Biochemist: The target is the AMIN domain-containing protein from Aliarcobacter butzleri.

Target sequence: MTTKNILPFVKIEFNDNKILIHTTHEMFKKFSIEKEKKLALDFKGKVSFNSKKDNLTSKNFKSVAVGNHEKAGFFRVAVELANKPSKYSV

Starting minibinder: SDEELEELLRRFPLPEGYIGFPIAQRREGDTTVVLIAVARDEKNMSRREVRRARRELLRDLREFLAEGAAAQ

Here is the predicted structure of the unmutated complex.
């Protein structure tokens, strides 16, 4: 398992087929964004930070992004899954 | 309870090309831990290979939940 500290309050551990996300905040929503091949997780908390994205060296996980929704009282962790190389984003 | 776990896998909308995305959460002290586990649903996989991949995902989910209970 590889470890990355994305933010002081968000740490991930990952390999080719799983991610463990560690945070001091509670998850209250999860959903997928199929067109972008992303899984989104929303965590309660009014936290001031600059949104951040890290690319991952993994077979199935391309990137993790932590988006600031402080005004709405949450932050979002978005995990992008690897694509087949048969389709190009426009 | 395997049927319940399989139903959870089916209920969550899946991105194309993947099977089974158990998203589970546990507490470890003051930290929340969330598991995302995936397997590829590649078009060249046999039905046996798909069934094996789903079993492995369910095993990972069970181990995650059992580790949370043991860590308390």
């Amino acid at each position: 398992m590889t470890t990355k500290n994305i933010l002081p309050f968000v740490k991930i551990e990952f390999n080719d087929n799983k991610i463990l996300i560690h945070t001091t905040h509670e998850m209250f929503k999860k959903f997928s964004i199929e067109k972008e091949k992303k899984l989104a997780l929303d965590f309660k908390g009014k936290v001031s930070f600059n949104s951040k994205k890290d690319n991952l060296t993994s077979k199935n996980f391309k990137s993790v992004a932590v988006g600031n929704h402080e005004k709405a009282g949450f932050f979002r962790v978005a995990v992008e899954l690897a694509n087949k190389p048969s389709k190009y984003s426009v | 309870s395997d049927e319940e776990l399989e139903e959870l896998l089916r209920r969550f909308p899946l991105p194309e090309g993947y099977i089974g995305f158990p998203i589970a959460q546990r507490r470890e002290g003051d930290t929340t831990v969330v598991l995302i586990a995936v397997a590829r649903d590649e078009k060249n996989m046999s039905r046996r290979e798909v069934r094996r991949a789903r079993r492995e995902l369910l095993r990972d989910l069970r181990e995650f939940l059992a580790e949370g209970a043991a860590a308390q």

Structural biologist: All structures and binding outcomes here are computed predictions, not measurements.

Biochemist: What does D30->N do to the binder?

Structural biologist: Computed binding holds level, so we keep the starting sequence as the working design. Acid or amide, this loop residue only grazes target T23 and T24, so its charge seems unimportant.

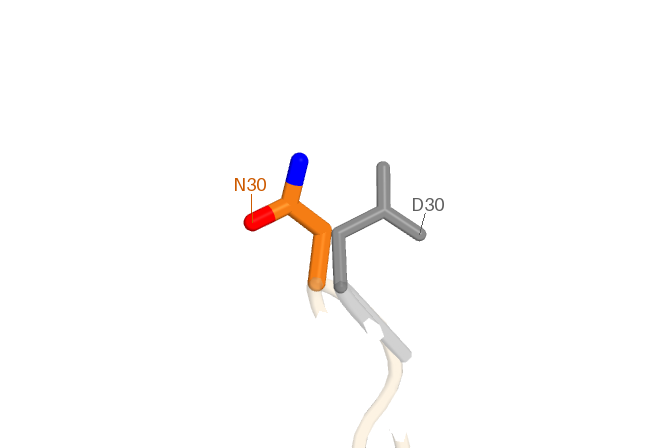
D30->N, with no target residue near enough to draw; in close-ups, old side chains are gray, new ones orange and target residues blue. Throughout, dashed lines are the polar contacts of just the one model drawn; the text follows the consensus of the predictions, so the two can differ.

Biochemist: How about F12->A + L14->Q?

Structural biologist: There is no predicted change, and neither mutation stays. The binder's loop gives up the contacts of F12 with target K30 and F31, and a backbone hydrogen bond from P13 to target S32. These appear dispensable.

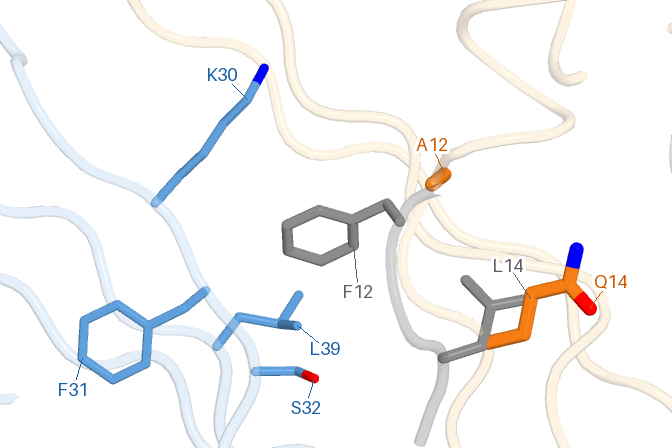
F12->A + L14->Q, with target K30, F31, S32 and L39.

Biochemist: And L14->P + V38->A?

Structural biologist: Computed binding stays about the same, as does the working design. On the binder's second strand, the smaller A38 loses target N60 but still meets F61 and keeps its backbone bond to N17. Binder L14 has only a faint contact with target E34 to lose.

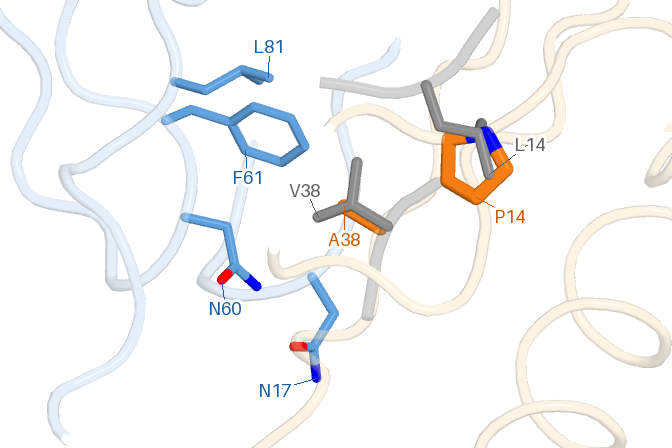
V38->A + L14->P, with target N17, N60, F61 and L81.

Biochemist: What happens with P15->Q + L35->P?

Structural biologist: It brings a large predicted loss and is discarded. In the working design, binder P15 rests against target K37, L39 and L81, and binder L35 against K18 and L20. The variant has no reliable placement. Proline may distort the second strand, though either mutation could be responsible.

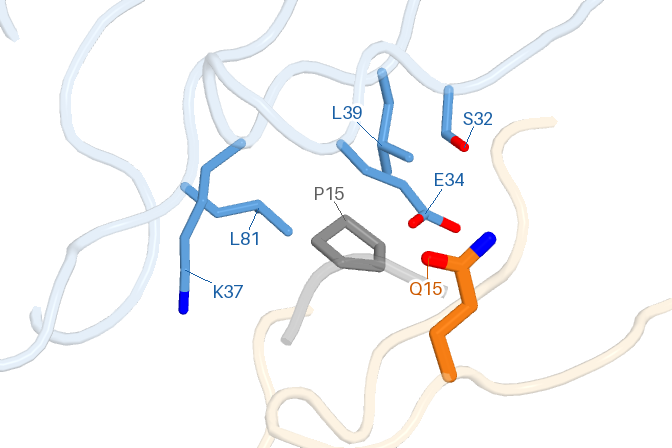
P15->Q laid onto the earlier design's pose, with target S32, E34, K37, L39 and L81.

Biochemist: What about F21->Y + P22->I?

Structural biologist: Computed binding goes up, and this becomes the working design. Neither old residue, on the binder's first strand, touches the target consistently, whereas Y21 reaches target L39. Binder I22 makes no lasting contact, but replacing proline may regularize the strand. The credit belongs to the pair.

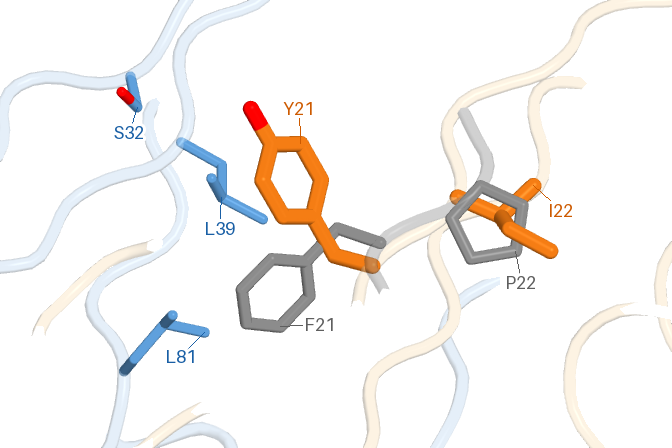
F21->Y + P22->I, with target S32, L39 and L81.

Biochemist: Does V34->M + K43->Q change anything?

Structural biologist: The prediction is essentially flat, so we leave both out. Binder M34 retains the valine's contacts with target M27 and F43 and adds L41, while binder I23 loses M27 and L41. That may be an even trade within one hydrophobic patch. Binder Q43 just brushes target S86 and K87.

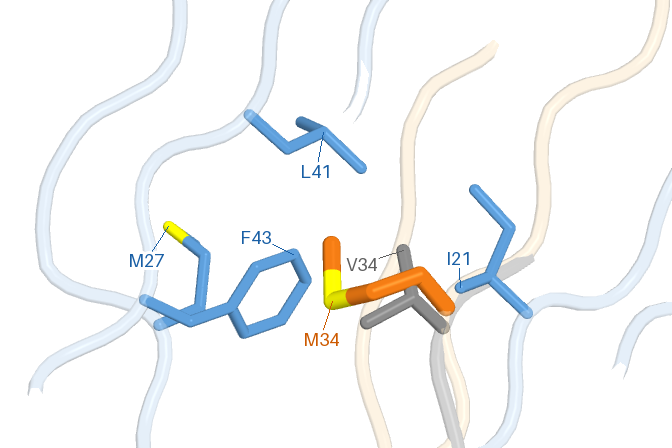
V34->M, with target I21, M27, L41 and F43.

Biochemist: How does F12->M + I36->P fare?

Structural biologist: Computed binding falls steeply, and the variant is dropped. No dependable complex emerges. Binder I36 normally pairs its backbone with target I19 and nestles against L41 and F61. Proline lacks the amide hydrogen used in strand pairing, making it the likelier cause, especially as position 12 tolerates alanine.

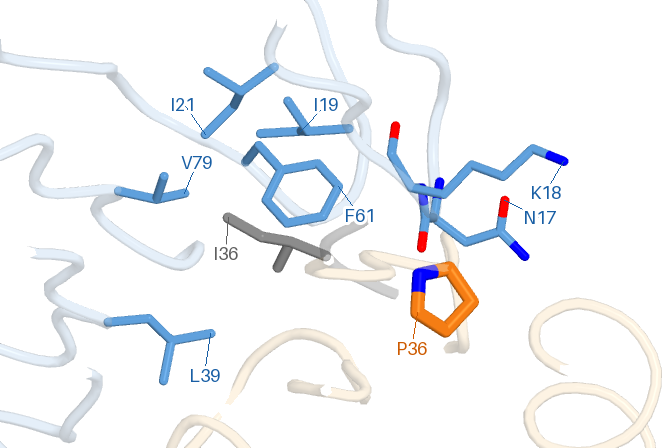
I36->P laid onto the earlier design's pose, with target residues including I19, I21, F61 and V79.

Biochemist: And E16->L + D30->E?

Structural biologist: Neither a gain nor a loss is predicted, so the working design stands. Binder position 16 loses a backbone hydrogen bond to target K37, apparently at little cost, and position 30 still only skims target T23 and T24.

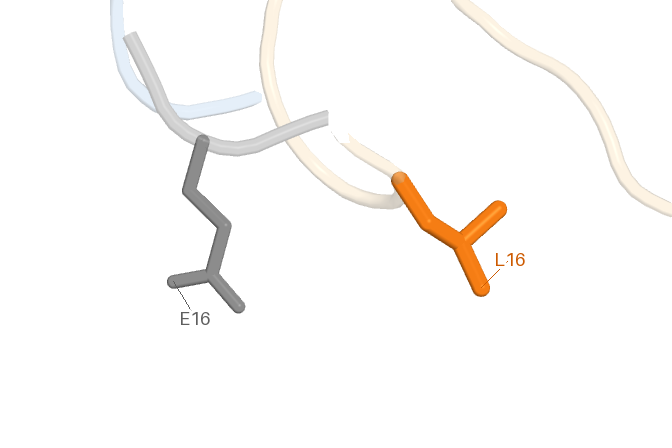
E16->L, with the old binder laid onto the new pose and no target residue near enough to draw.

Biochemist: What comes of D41->I + E42->R?

Structural biologist: The pair is computed to be favorable and is carried forward. Neither new residue holds a target contact, and the salt bridge from binder E42 to target K59 disappears. However, the binder shifts, bringing its Y18 against target K84 and S86, and its I19 against N83. Any benefit seems indirect.

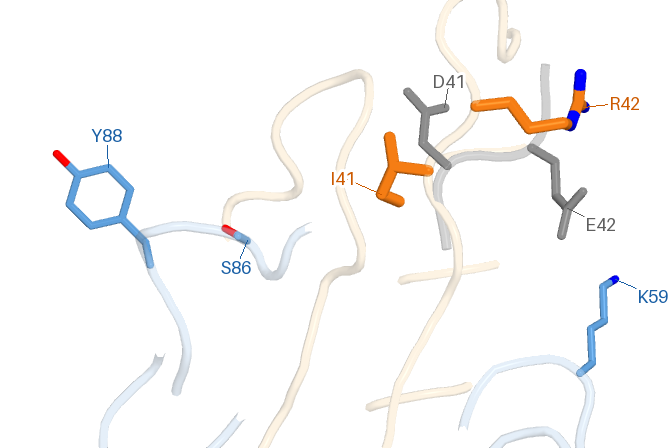
E42->R + D41->I, with target K59, S86 and Y88.

Biochemist: What about Q25->M + V38->Y?

Structural biologist: Computed binding goes down, and we keep neither. Binder position 25 touches target M27 either way. Binder Y38 keeps its backbone bond to target N17 but loses F61, and binder I19 no longer pairs with target K84. The ring may be too bulky where valine and alanine both reach F61.

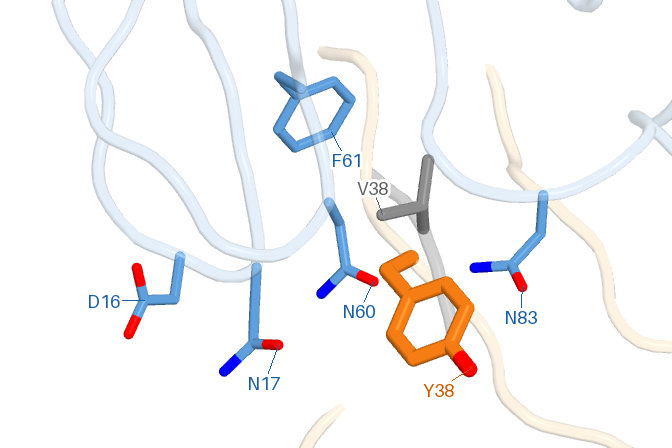
V38->Y, with target D16, N17, N60, F61 and N83.

Biochemist: And Q25->I alone?

Structural biologist: Predicted binding hardly moves, so glutamine stays. Isoleucine leans on target M27 just as glutamine does, suggesting that extra hydrophobicity here buys little.

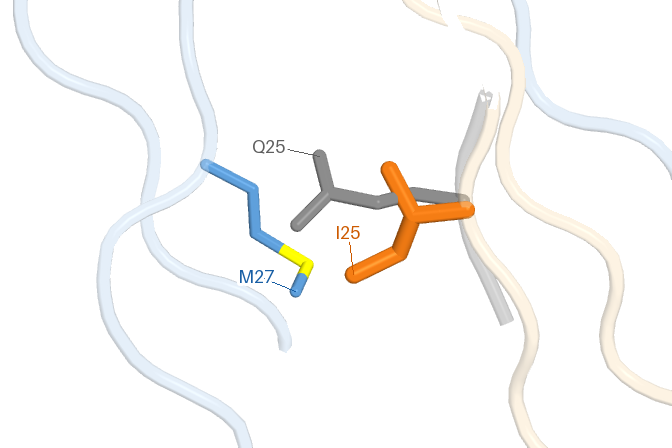
Q25->I, with target M27.

Biochemist: What does R42->P do?

Structural biologist: It gives a predicted gain and joins the working design. Neither residue at this binder loop position has a sustained target contact. The pose shifts, with binder F12 meeting target S32, E34 and K37, while binder Y18 leaves K84 and S86. Proline may stiffen the loop, but direct contacts don't explain the result.

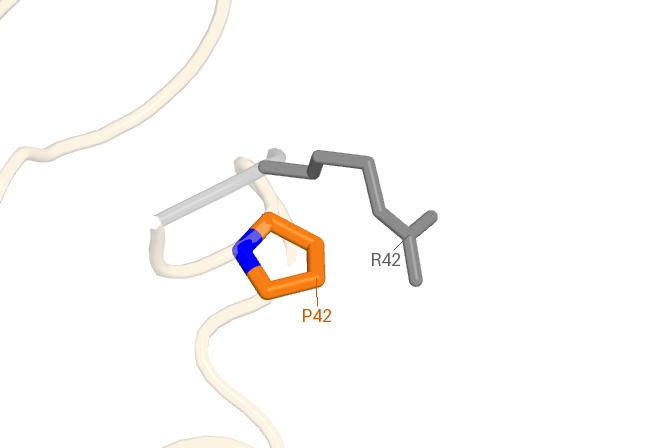
R42->P, with no target residue near enough to draw.

Biochemist: How about L35->W + I36->G?

Structural biologist: That is computed to be strongly unfavorable, and we set it aside. With no credible docking, I can only infer why. Tryptophan may crowd target K18 and L20, where leucine fits. Glycine removes the side chain that meets target V79 and could loosen the backbone paired with target I19.

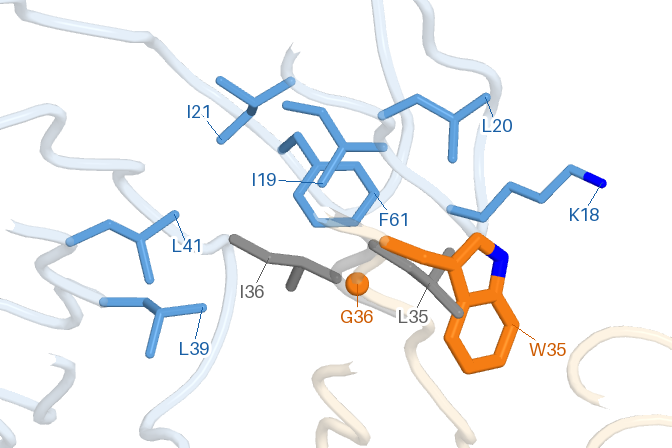
I36->G + L35->W, with target residues including K18, I19, L20 and F61.

Biochemist: And F12->V + V33->T?

Structural biologist: Computed binding is about even, and neither is adopted. Binder T33 adds a hydrogen bond to target H22 and touches L20. Binder V12 loses the phenylalanine's broad contact with the target, but the pose shifts and binder I19 pairs with target K84 and S86, possibly compensating.

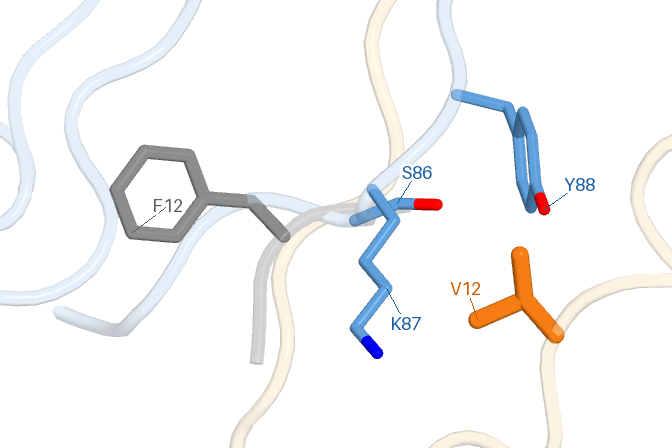
F12->V, with the old binder laid onto the new pose and target S86, K87 and Y88 drawn.

Biochemist: What happens with E16->A + I36->E?

Structural biologist: The predicted loss is large, so the working design is unchanged. Binder position 36 loses both target V79 and its backbone bond to I19, touching K18 instead as the pose moves. Binder position 16 leaves target K84. Since that position tolerates leucine earlier, I suspect the charge introduced at a hydrophobic site.

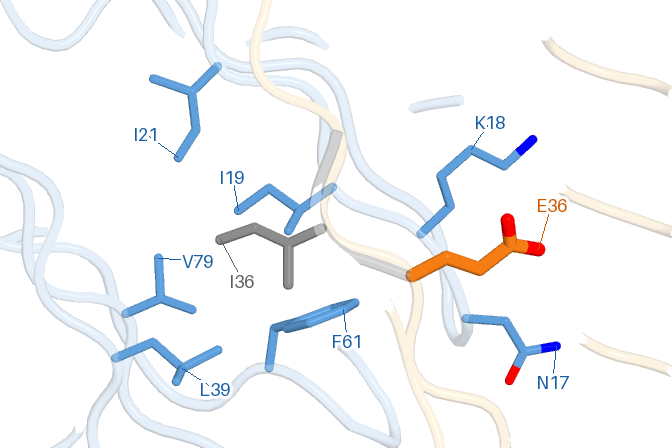
I36->E, with target residues including K18, I19, F61 and V79.

Biochemist: What about G20->E + L57->M?

Structural biologist: Computed binding rises, and both enter the working design. The old residues have no regular target contact, but binder E20, on the first strand, and M57, on the second helix, both lie against target Y88. Their longer side chains plausibly cradle the ring together. Binder G17 also gains a backbone hydrogen bond to target N83, while binder F12 loses contacts.

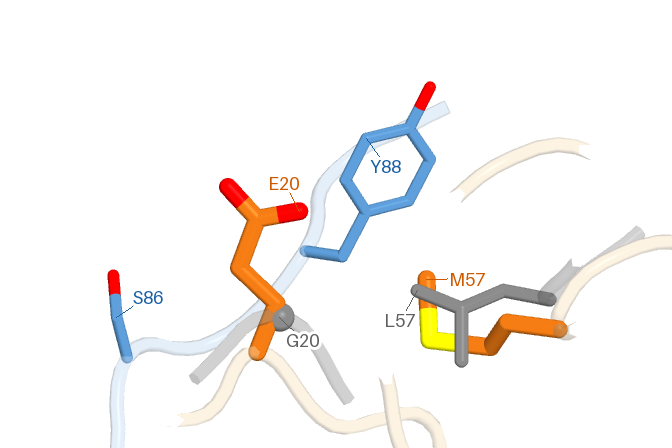
G20->E + L57->M, with target S86 and Y88.

Biochemist: How does V34->L + L35->Y fare?

Structural biologist: Computed binding drops sharply, and we reject the variant. Binder L34 keeps its backbone pairing and adds target L41, while binder Y35 retains target L20 but loses K18. Binder I23 and Q25 also lose contacts. Methionine's earlier tolerance at 34 points toward the tyrosine, but these modest contact changes don't fully explain so large a loss.

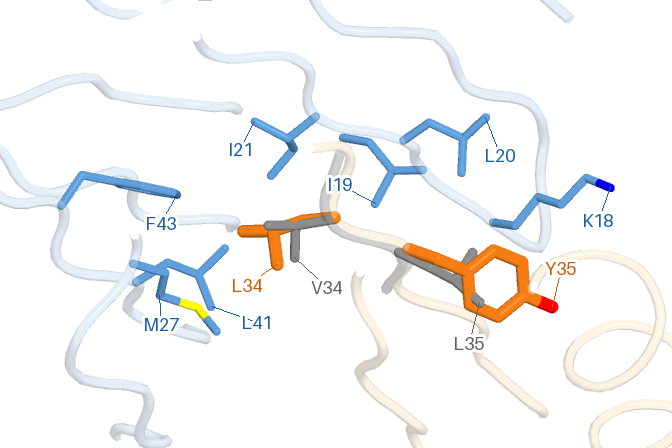
V34->L + L35->Y, with target residues including K18, L20, M27, L41 and F43.

Biochemist: And I36->F + M57->L?

Structural biologist: This is a predicted loss, so neither is kept. Binder F36 preserves the backbone bond to target I19 and reaches further, adding F61 and L81. Yet binder L57 and E20 both lose target Y88, and binder I19 loses L81 and A82. Releasing Y88 or crowding by the new ring could each be responsible.

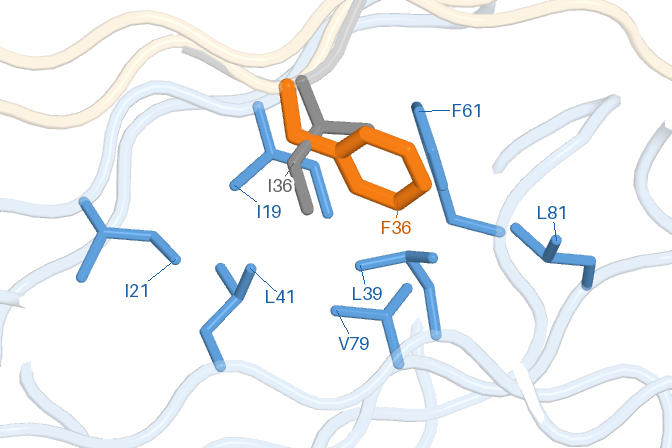
I36->F, with target residues including I19, L39, F61, V79 and L81.

Biochemist: Which design comes out best overall?

Structural biologist: The one carrying G20->E + F21->Y + P22->I + D41->I + E42->P + L57->M, with position 42 changed by way of arginine. It shows a large predicted gain over the start, and its interface is modelled with confidence.

Final sequence: SDEELEELLRRFPLPEGYIEYIIAQRREGDTTVVLIAVARIPKNMSRREVRRARREMLRDLREFLAEGAAAQ

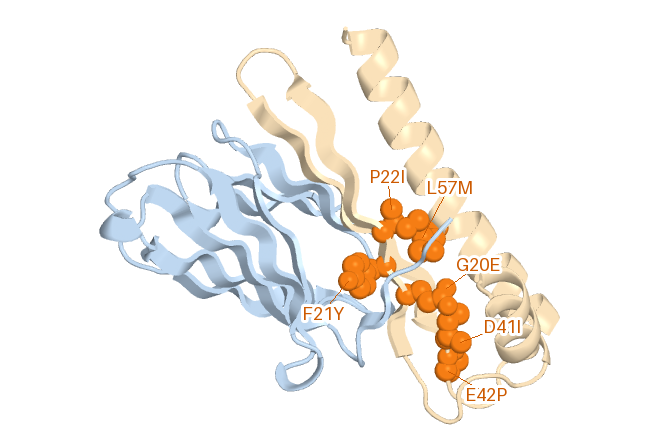
The whole final complex, with the target pale blue, the binder pale orange and side chains that differ from the start as orange spheres.

Biochemist: So what does this target want from a binder?

Structural biologist: The predictions favor backbone pairing along two stretches of the target. Binder T32, V34, I36 and V38 pair with target T23, I21, I19 and N17, respectively, while binder I19 and Y21 pair with the stretch from target K84 to Y88.

On the second strand, they favor moderately sized hydrophobic side chains: valine or methionine at 34 against target M27 and F43, leucine at 35 against K18 and L20, isoleucine at 36 against L39 and V79, and valine or alanine at 38 beside F61. They also favor tyrosine at binder 21 with isoleucine at 22, long side chains at binder 20 and 57 around target Y88, and isoleucine and proline at binder 41 and 42, which seem to act indirectly. Binder positions 12, 14, 25 and 30 look forgiving.

The things to avoid are proline at binder 35 or 36, glycine or glutamate at 36, and aromatic rings at 35, 36 or 38. Each appears only alongside another mutation, so the individual blame is inferred, but every such variant is computed to be unfavorable.